Mutations in a nanobody designed against a VOC family protein

The target is a VOC family protein from Candidatus Saccharibacteria, or possibly one domain of it. The site comprises strands bearing aromatic, aliphatic and polar side chains, together with neighbouring loops.

Target sequence: MHALYPVTITTKITECKEFYCRLFGFEVVFEADWYVQLLHRHSGVEIGLMQPHLANQPQDLQAAFGGHGIIYSLEVADAASEYERIKSCDVAITHPLTTEAWGQTHFCVRDPSGVTVDIVQQAEENNE

Starting nanobody (VHH, 125 residues): DVQLVESGGGLVQPGGSLRLSCAASGRTSLIYSMGWFRQAPGKAREFVVAIRVSGIIYDAVSLEGRFTISRDNAKNTVYLQINSLRPEDTAVYYCASWGPPILGYLLGPEELDYWGQGTLVTVSS

In silico complex, binder last:
């Protein structure tokens, strides 16, 4: 296996594209009216965004994502710094900045399709 | 809407090296992967190597690492370095570009696969 990337089937392609590009430094690397591929160049992470109910898609690829049960964990050097930056954006914080007993520091936002994005600083990165 | 132009083909001696180029133009937002195929006379077209916009490389196992691809995203150009050339490498080399694989099930107003016209590589004794 050389790569893994999720593809979210959502009517919110434009909103999700702007969310990831503006907040998390993703760039658009493929764009059609019904599909967008995003790349975070530094990490090599990709995500796809696809319209629901496209003609000629297999039936099991027709339905939109229901908006629940997916978390993307984004590891960052400084979660508190990201928290302050994202607070100044027009984006709701769904879980506040919290340092766990062992030293992981994180908070959550939610993308326009319903995916929870968990921004996490690991204990070894707490010195940054 | 995507145009691909190959260059760098020619006649070379066995054991020599050659570098092919493929420049993309037009609607480059439809380019996700770029790669090389080849077709020897009387044979089916075969996959050689590809590179994704992320830099991930896929190569044909049978080529034994003699083919190296690189990509200059700023120029929308890929390069194929062919080393230790053998007579069986004689073929027309085609550049191609395509989108993410899941789109292969979808018919849209835009083609997902684009092909260049090819450049001839001849290896002679």
């Amino acid at each position: 296996m050389h790569a893994l990337y999720p593809v979210t089937i959502t009517t919110k392609i434009t909103e999700c594209k702007e969310f990831y590009c503006r907040l998390f430094g993703f760039e658009v690397v493929f764009e059609a009216d019904w599909y967008v591929q995003l790349l975070h160049r530094h990490s090599g992470v990709e995500i796809g965004l696809m319209q629901p109910h496209l003609a000629n898609q297999p039936q099991d690829l027709q339905a939109a994502f229901g908006g629940h049960g997916i978390i993307y964990s984004l590891e960052v050097a400084d979660a508190a710094s990201e928290y302050e930056r994202i607070k100044s954006c027009d984006v709701a914080i769904t879980h506040p900045l919290t340092t766990e007993a062992w030293g992981q520091t994180h908070f959550c936002v939610r993308d326009p399709s319903g995916v929870t994005v968990d921004i996490v600083q690991q204990a070894e990165e707490n010195n940054e | 809407d995507v145009q691909l132009v190959e260059s760098g083909g020619g006649l070379v001696q066995p054991g020599g090296s050659l570098r092919l180029s493929c420049a993309a133009s037009g609607r480059t937002s439809l380019i996700y992967s770029m790669g090389w195929f080849r077709q020897a006379p009387g044979k089916a077209r075969e996959f050689v190597v590809a590179i994704r916009v992320s830099g991930i490389i896929y190569d044909a196992v049978s080529l034994e690492g003699r083919f190296t691809i690189s990509r200059d995203n700023a120029k929308n150009t890929v390069y194929l370095q062919i080393n230790s050339l053998r007579p069986e490498d004689t073929a027309v080399y085609y550049c191609a570009s395509w989108g993410p694989p899941i789109l292969g099930y979808l018919l849209g107003p835009e083609e997902l696969d684009y092909w260049g016209q090819g450049t001839l590589v001849t290896v002679s004794s």

All structures and outcomes here are computed predictions, untested by experiment. Numbering is sequential along each chain and follows no antibody scheme. Residues belong to the nanobody unless marked as the target's.

Initially, CDR1 lies against target V29, F30 and E31, CDR2 reaches target L39, R41 and E46, and CDR3 covers target W34, Y35 and the loop around target P58.

1. Y32V, R52I and L106Y together rank far worse than the starting design. No reliable pose is found. Previously, Y32 and R52 engage target E46 through a hydrogen bond and a salt bridge, respectively, and L106 rests on target W34, L54 and Q57. Removing both polar partners may matter, but the effects cannot be separated.

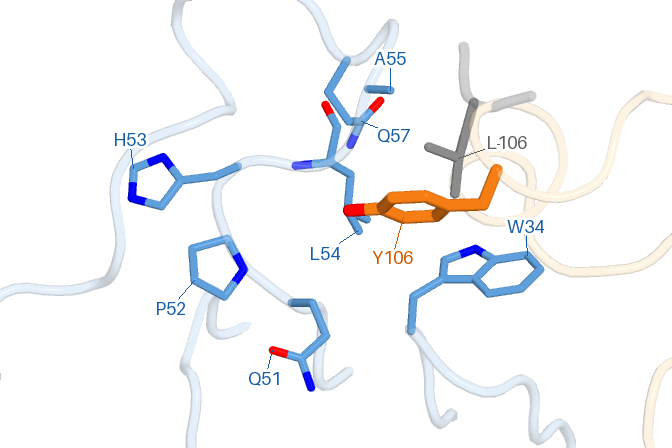
L106Y overlaid on the earlier pose near target W34, L54 and Q57, with the old side chain gray, the new one orange and target residues blue. Throughout, dashed lines are the polar contacts of just the one model drawn; only those that persist from model to model count as bonds in the text.

2. I31M gives a poorer predicted binder than the starting design. I31 only grazes target V29 and F30, and methionine makes no lasting contact. Elsewhere, L112 gains contact with target F30 and R52 loses its salt bridge, so the effect may be indirect.

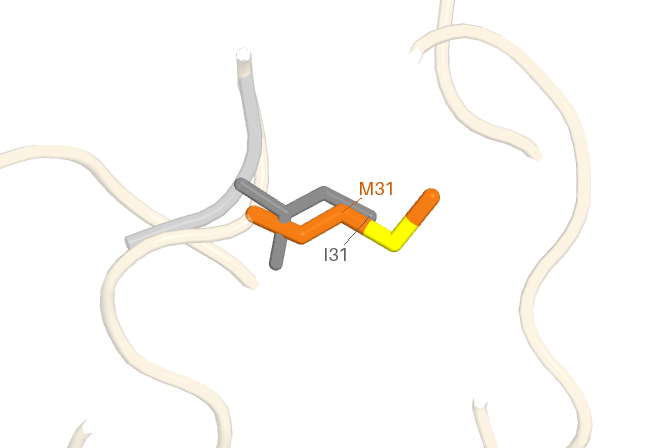
I31M, with no target residue near enough to draw.

3. With Y105W and L107K, predicted affinity is higher, and this mutant becomes the best design so far. The larger ring of W105 keeps target P58 and adds target L61. Where L107 only brushes target N56, K107 forms backbone hydrogen bonds with target N56 and Q57. Either mutation could secure this loop. I102 also gains a backbone hydrogen bond to target Y5, and L112 meets target F30. The gain comes although R52 loses its salt bridge and E110 approaches the like-charged target D33.

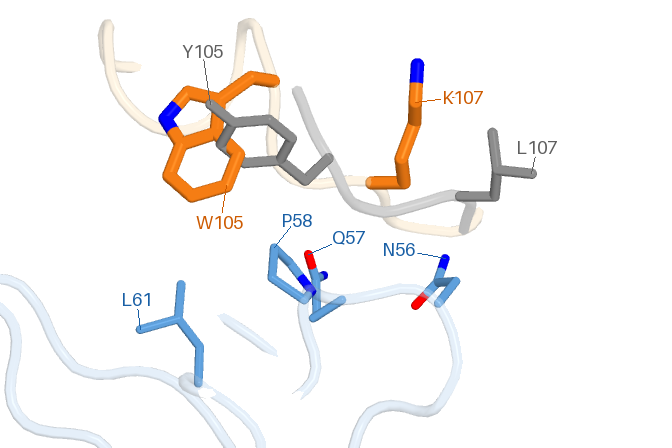
Y105W and L107K beside target N56, Q57, P58 and L61.

4. Adding S29V, L106V and E110D greatly diminishes predicted binding. V29 keeps the backbone pairing with target E31 but lacks serine's extra hydrogen bond. The shorter V106 gives up target W34 and M50, lying against target N56 and Q57. D110 loses the hydrogen bonds to target D33 and W34 while staying near the former's negative charge, plausibly leaving repulsion uncompensated.

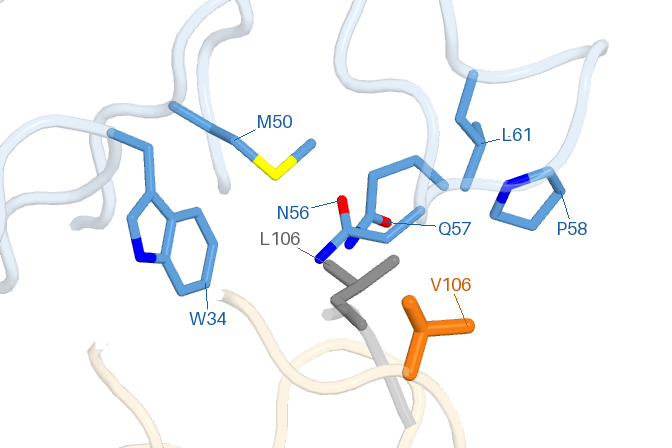
L106V among target W34, M50, N56 and Q57.

5. The mutant carrying S29R, I31T and V53Y ranks worse than the best design so far. R29 trades a hydrogen bond to the backbone of target E31 for a salt bridge with that residue, and T31 remains peripheral. Y53 gains a hydrogen bond to target E27 but loses the backbone bond to target R41. The new polar contacts apparently do not repay the losses.

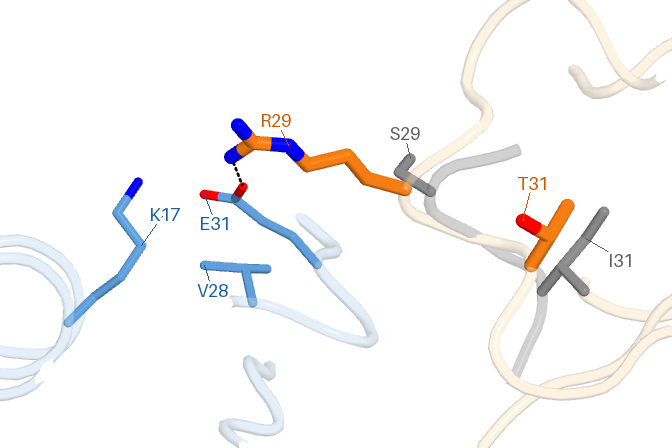
S29R and I31T with target K17, V28 and E31.

6. Y32R makes predicted affinity far lower. Tyrosine nestles against target V29, F30, Q37 and E46 and hydrogen-bonds to the last, whereas arginine yields no dependable pose. A charge complementary to target E46 seems no substitute for the aromatic ring.

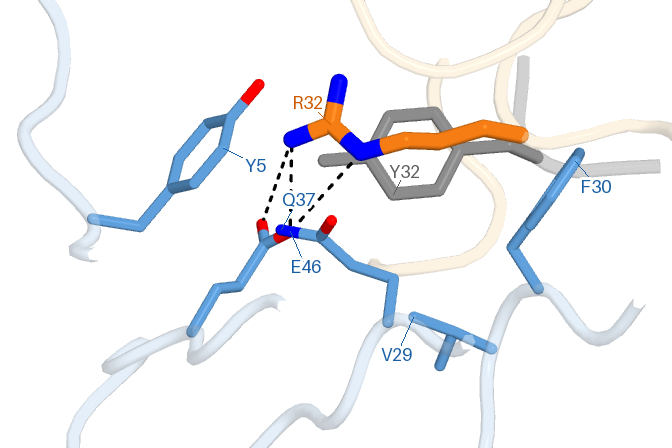
Y32R near target V29, F30, Q37 and E46.

7. Y58D boosts predicted binding and is carried forward. Y58 only skims target H2, aspartate has no stable partner, and L106 loses contact with target W34. These contacts do not explain the gain.

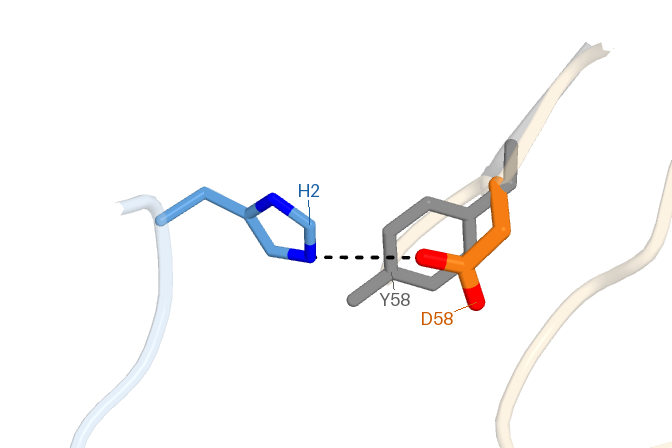
Y58D with target H2.

8. L103R with G108A produces a poorer predicted binder. L103 sits among target F30, W34 and Y35, an aromatic patch well suited to leucine, while the charged R103 merely grazes target W34. Position 108 stays marginal, and K107 loses its bond to target Q57. Lost hydrophobic packing is a likely cause, though G108A may contribute.

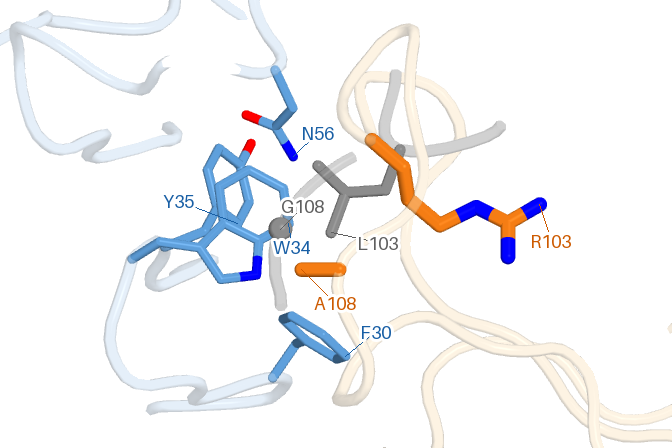
L103R and G108A beside target F30, W34, Y35 and N56.

9. I102V leaves predicted affinity about the same and is not kept. Valine preserves the backbone hydrogen bond to target Y5 and the packing against target Y5 and Y35, suggesting that isoleucine's extra carbon is dispensable.

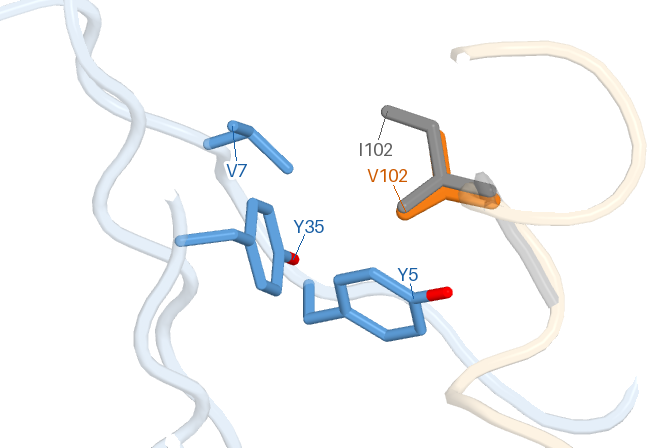
I102V near target Y5, V7 and Y35.

10. V53I combined with I102V ranks about level with the best design so far, which stays unchanged. Like valine, I53 touches target V29 and makes a backbone hydrogen bond to target R41, and V102 again retains its contacts. Both positions appear to accept either branched side chain.

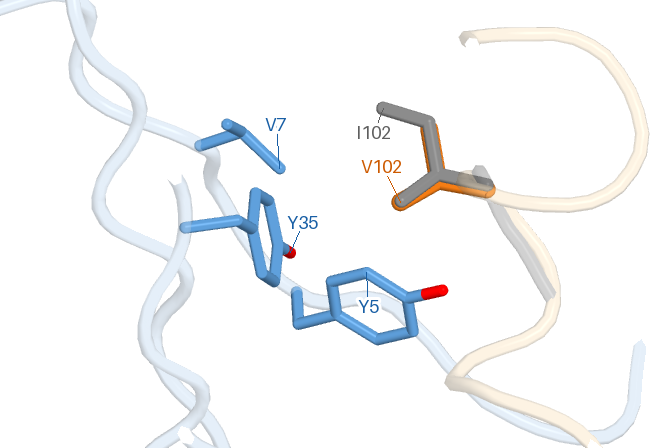
I102V in the double mutant, with target Y5, V7 and Y35.

11. I31V, I57L and G104E give a better predicted binder, which becomes the best design so far. Position 31 still lightly touches target V29 and F30, positions 57 and 104 have no persistent contact before or after, and P109 leaves target W34. The contacts offer no explanation, and no single mutation can be credited.

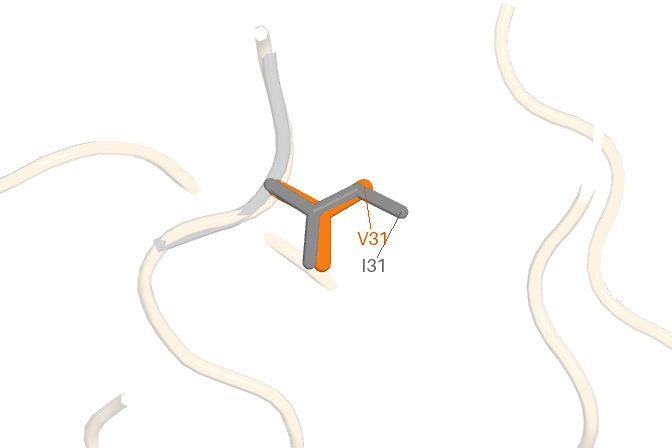
I31V, with no target residue close enough to show.

12. With S54K, L103I and K107R, predicted affinity falls sharply. K54 keeps target L39 and adds a salt bridge to target E46 and a hydrogen bond to target G44, while I103 retains leucine's aromatic partners. However, R107 lacks the backbone bond to target N56, S29 and E110 lose hydrogen bonds to target E31 and W34, respectively, and L112 leaves target F30. These scattered losses may outweigh the additions.

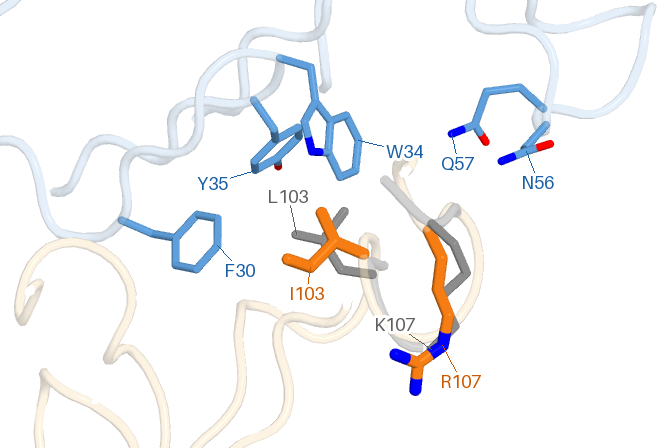
L103I and K107R with target F30, W34, Y35, N56 and Q57.

13. P100D, L103P and L106F rank far worse. The mutant cannot be placed on the target with confidence. Beforehand, P100 contacts target F30 and Q37, L103 fills the aromatic patch, and L106 lies against target M50, Q57, P58 and L61. Adding a charge, relocating a proline and enlarging a side chain could each disrupt the fit of CDR3.

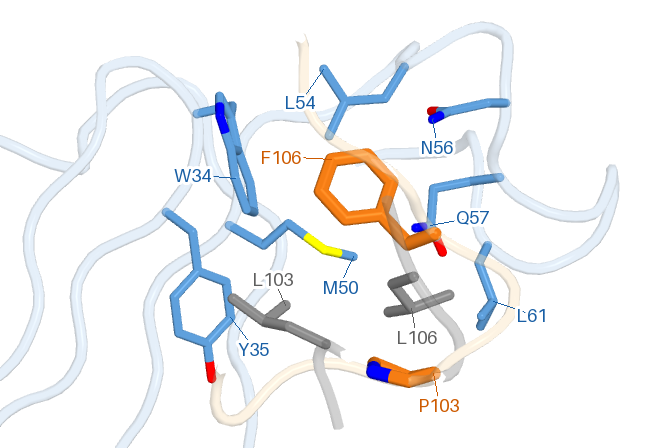
L106F and L103P near target W34, Y35, M50, Q57 and L61.

14. Together, L103I and W105E strongly diminish predicted binding. Residue 103 shifts from the aromatic patch to target Q57, P58 and L61. E105 keeps target P58 and pairs with the backbone of target N56 but loses target L61, and I102 leaves target Y5. Because I103 stays on the patch in mutant 12, replacing the tryptophan may drive this rearrangement.

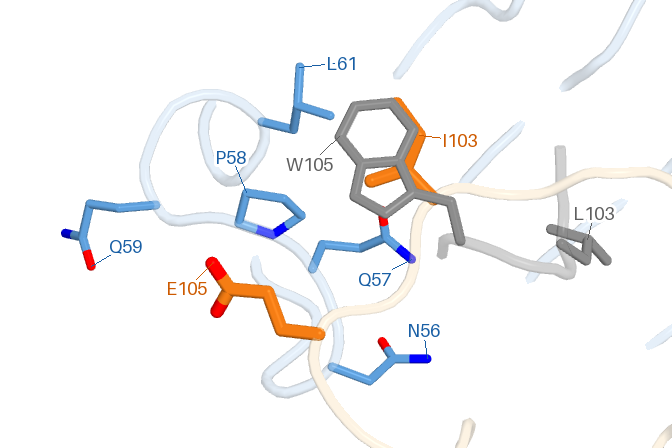
L103I and W105E near target N56, Q57, P58 and L61, with the earlier nanobody overlaid on the new pose.

15. L112F makes little difference to predicted binding and is not adopted. Phenylalanine keeps target F30 and extends to target A32 and W34, but S29 and E110 lose hydrogen bonds to target E31 and W34, respectively. The changes may cancel.

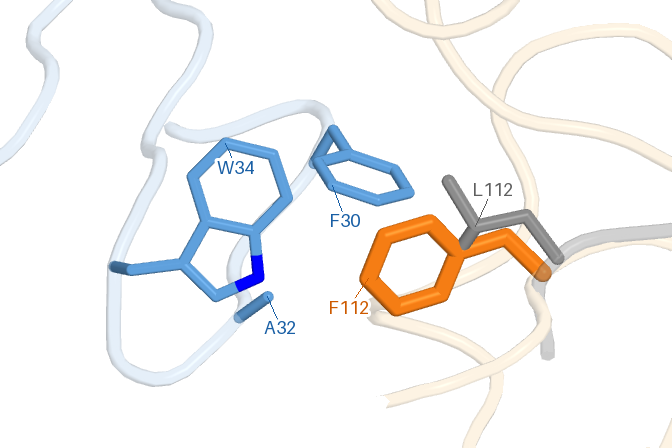
L112F beside target F30, A32 and W34.

16. Y32G is a far poorer predicted binder. Glycine removes the ring that lies on the target strands and the hydroxyl that can bond to target E46, and no convincing pose remains. Together with mutant 6, this points to Y32 as an anchor.

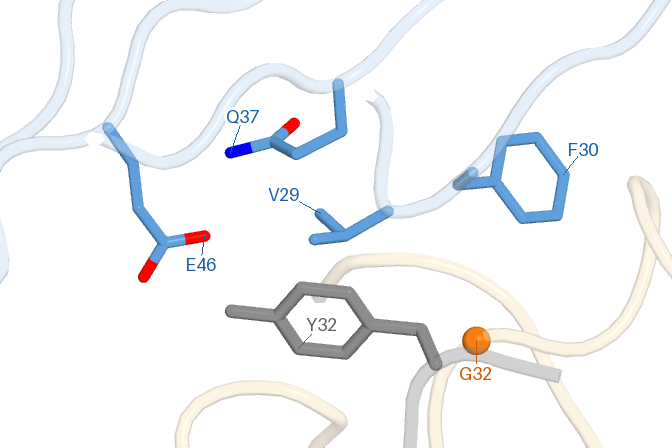
Y32G with target V29, F30, Q37 and E46.

17. For R52P, predicted affinity is much lower. By now R52 only brushes target A3, and proline has no steady partner, so lost contacts hardly account for the drop. Proline may instead distort the CDR2 backbone, which positions V53 and S54.

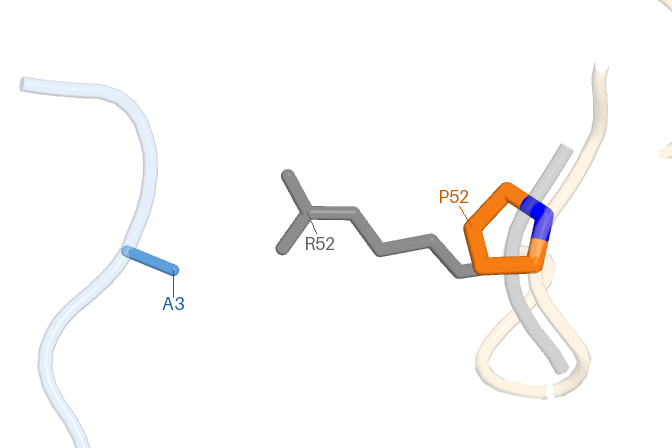
R52P near target A3.

The best design overall is mutant 11, which carries I31V, I57L, Y58D, G104E, Y105W and L107K. It ranks far better than the starting design, and its interface is predicted with confidence.

Final sequence: DVQLVESGGGLVQPGGSLRLSCAASGRTSLVYSMGWFRQAPGKAREFVVAIRVSGILDDAVSLEGRFTISRDNAKNTVYLQINSLRPEDTAVYYCASWGPPILEWLKGPEELDYWGQGTLVTVSS

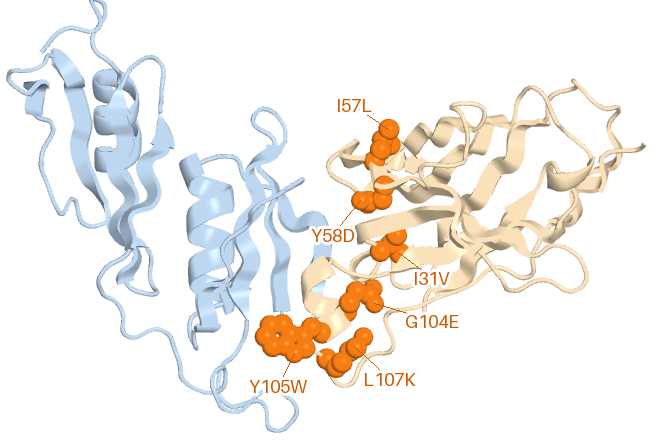
The whole final complex, with the target pale blue, the nanobody pale orange and side chains that differ from the start as orange spheres.

Against the target's strands, the predictions favor tyrosine at 32, combining aromatic packing with a hydrogen bond to target E46. Around it, S29 pairs with target E31, L30 covers target F30, valine or isoleucine at 53 meets target V29, and S54 meets target L39. In CDR3 they favor hydrophobic side chains: proline at 100, isoleucine or valine at 102, leucine at 103 on the aromatic patch, leucine at 106, and leucine or phenylalanine at 112. W105 and K107, introduced as a pair, suit the loop from target N56 to L61. Acidic residues are accommodated at 58 and 104, outside the steady contacts.

The predictions disfavor arginine or glycine at 32, proline at 52 and methionine at 31. On the less direct evidence of combined mutations, they also disfavor charges at 100, 103 and 105, shorter side chains at 106 and 110, and new salt bridges that come at the expense of existing hydrogen bonds and packing.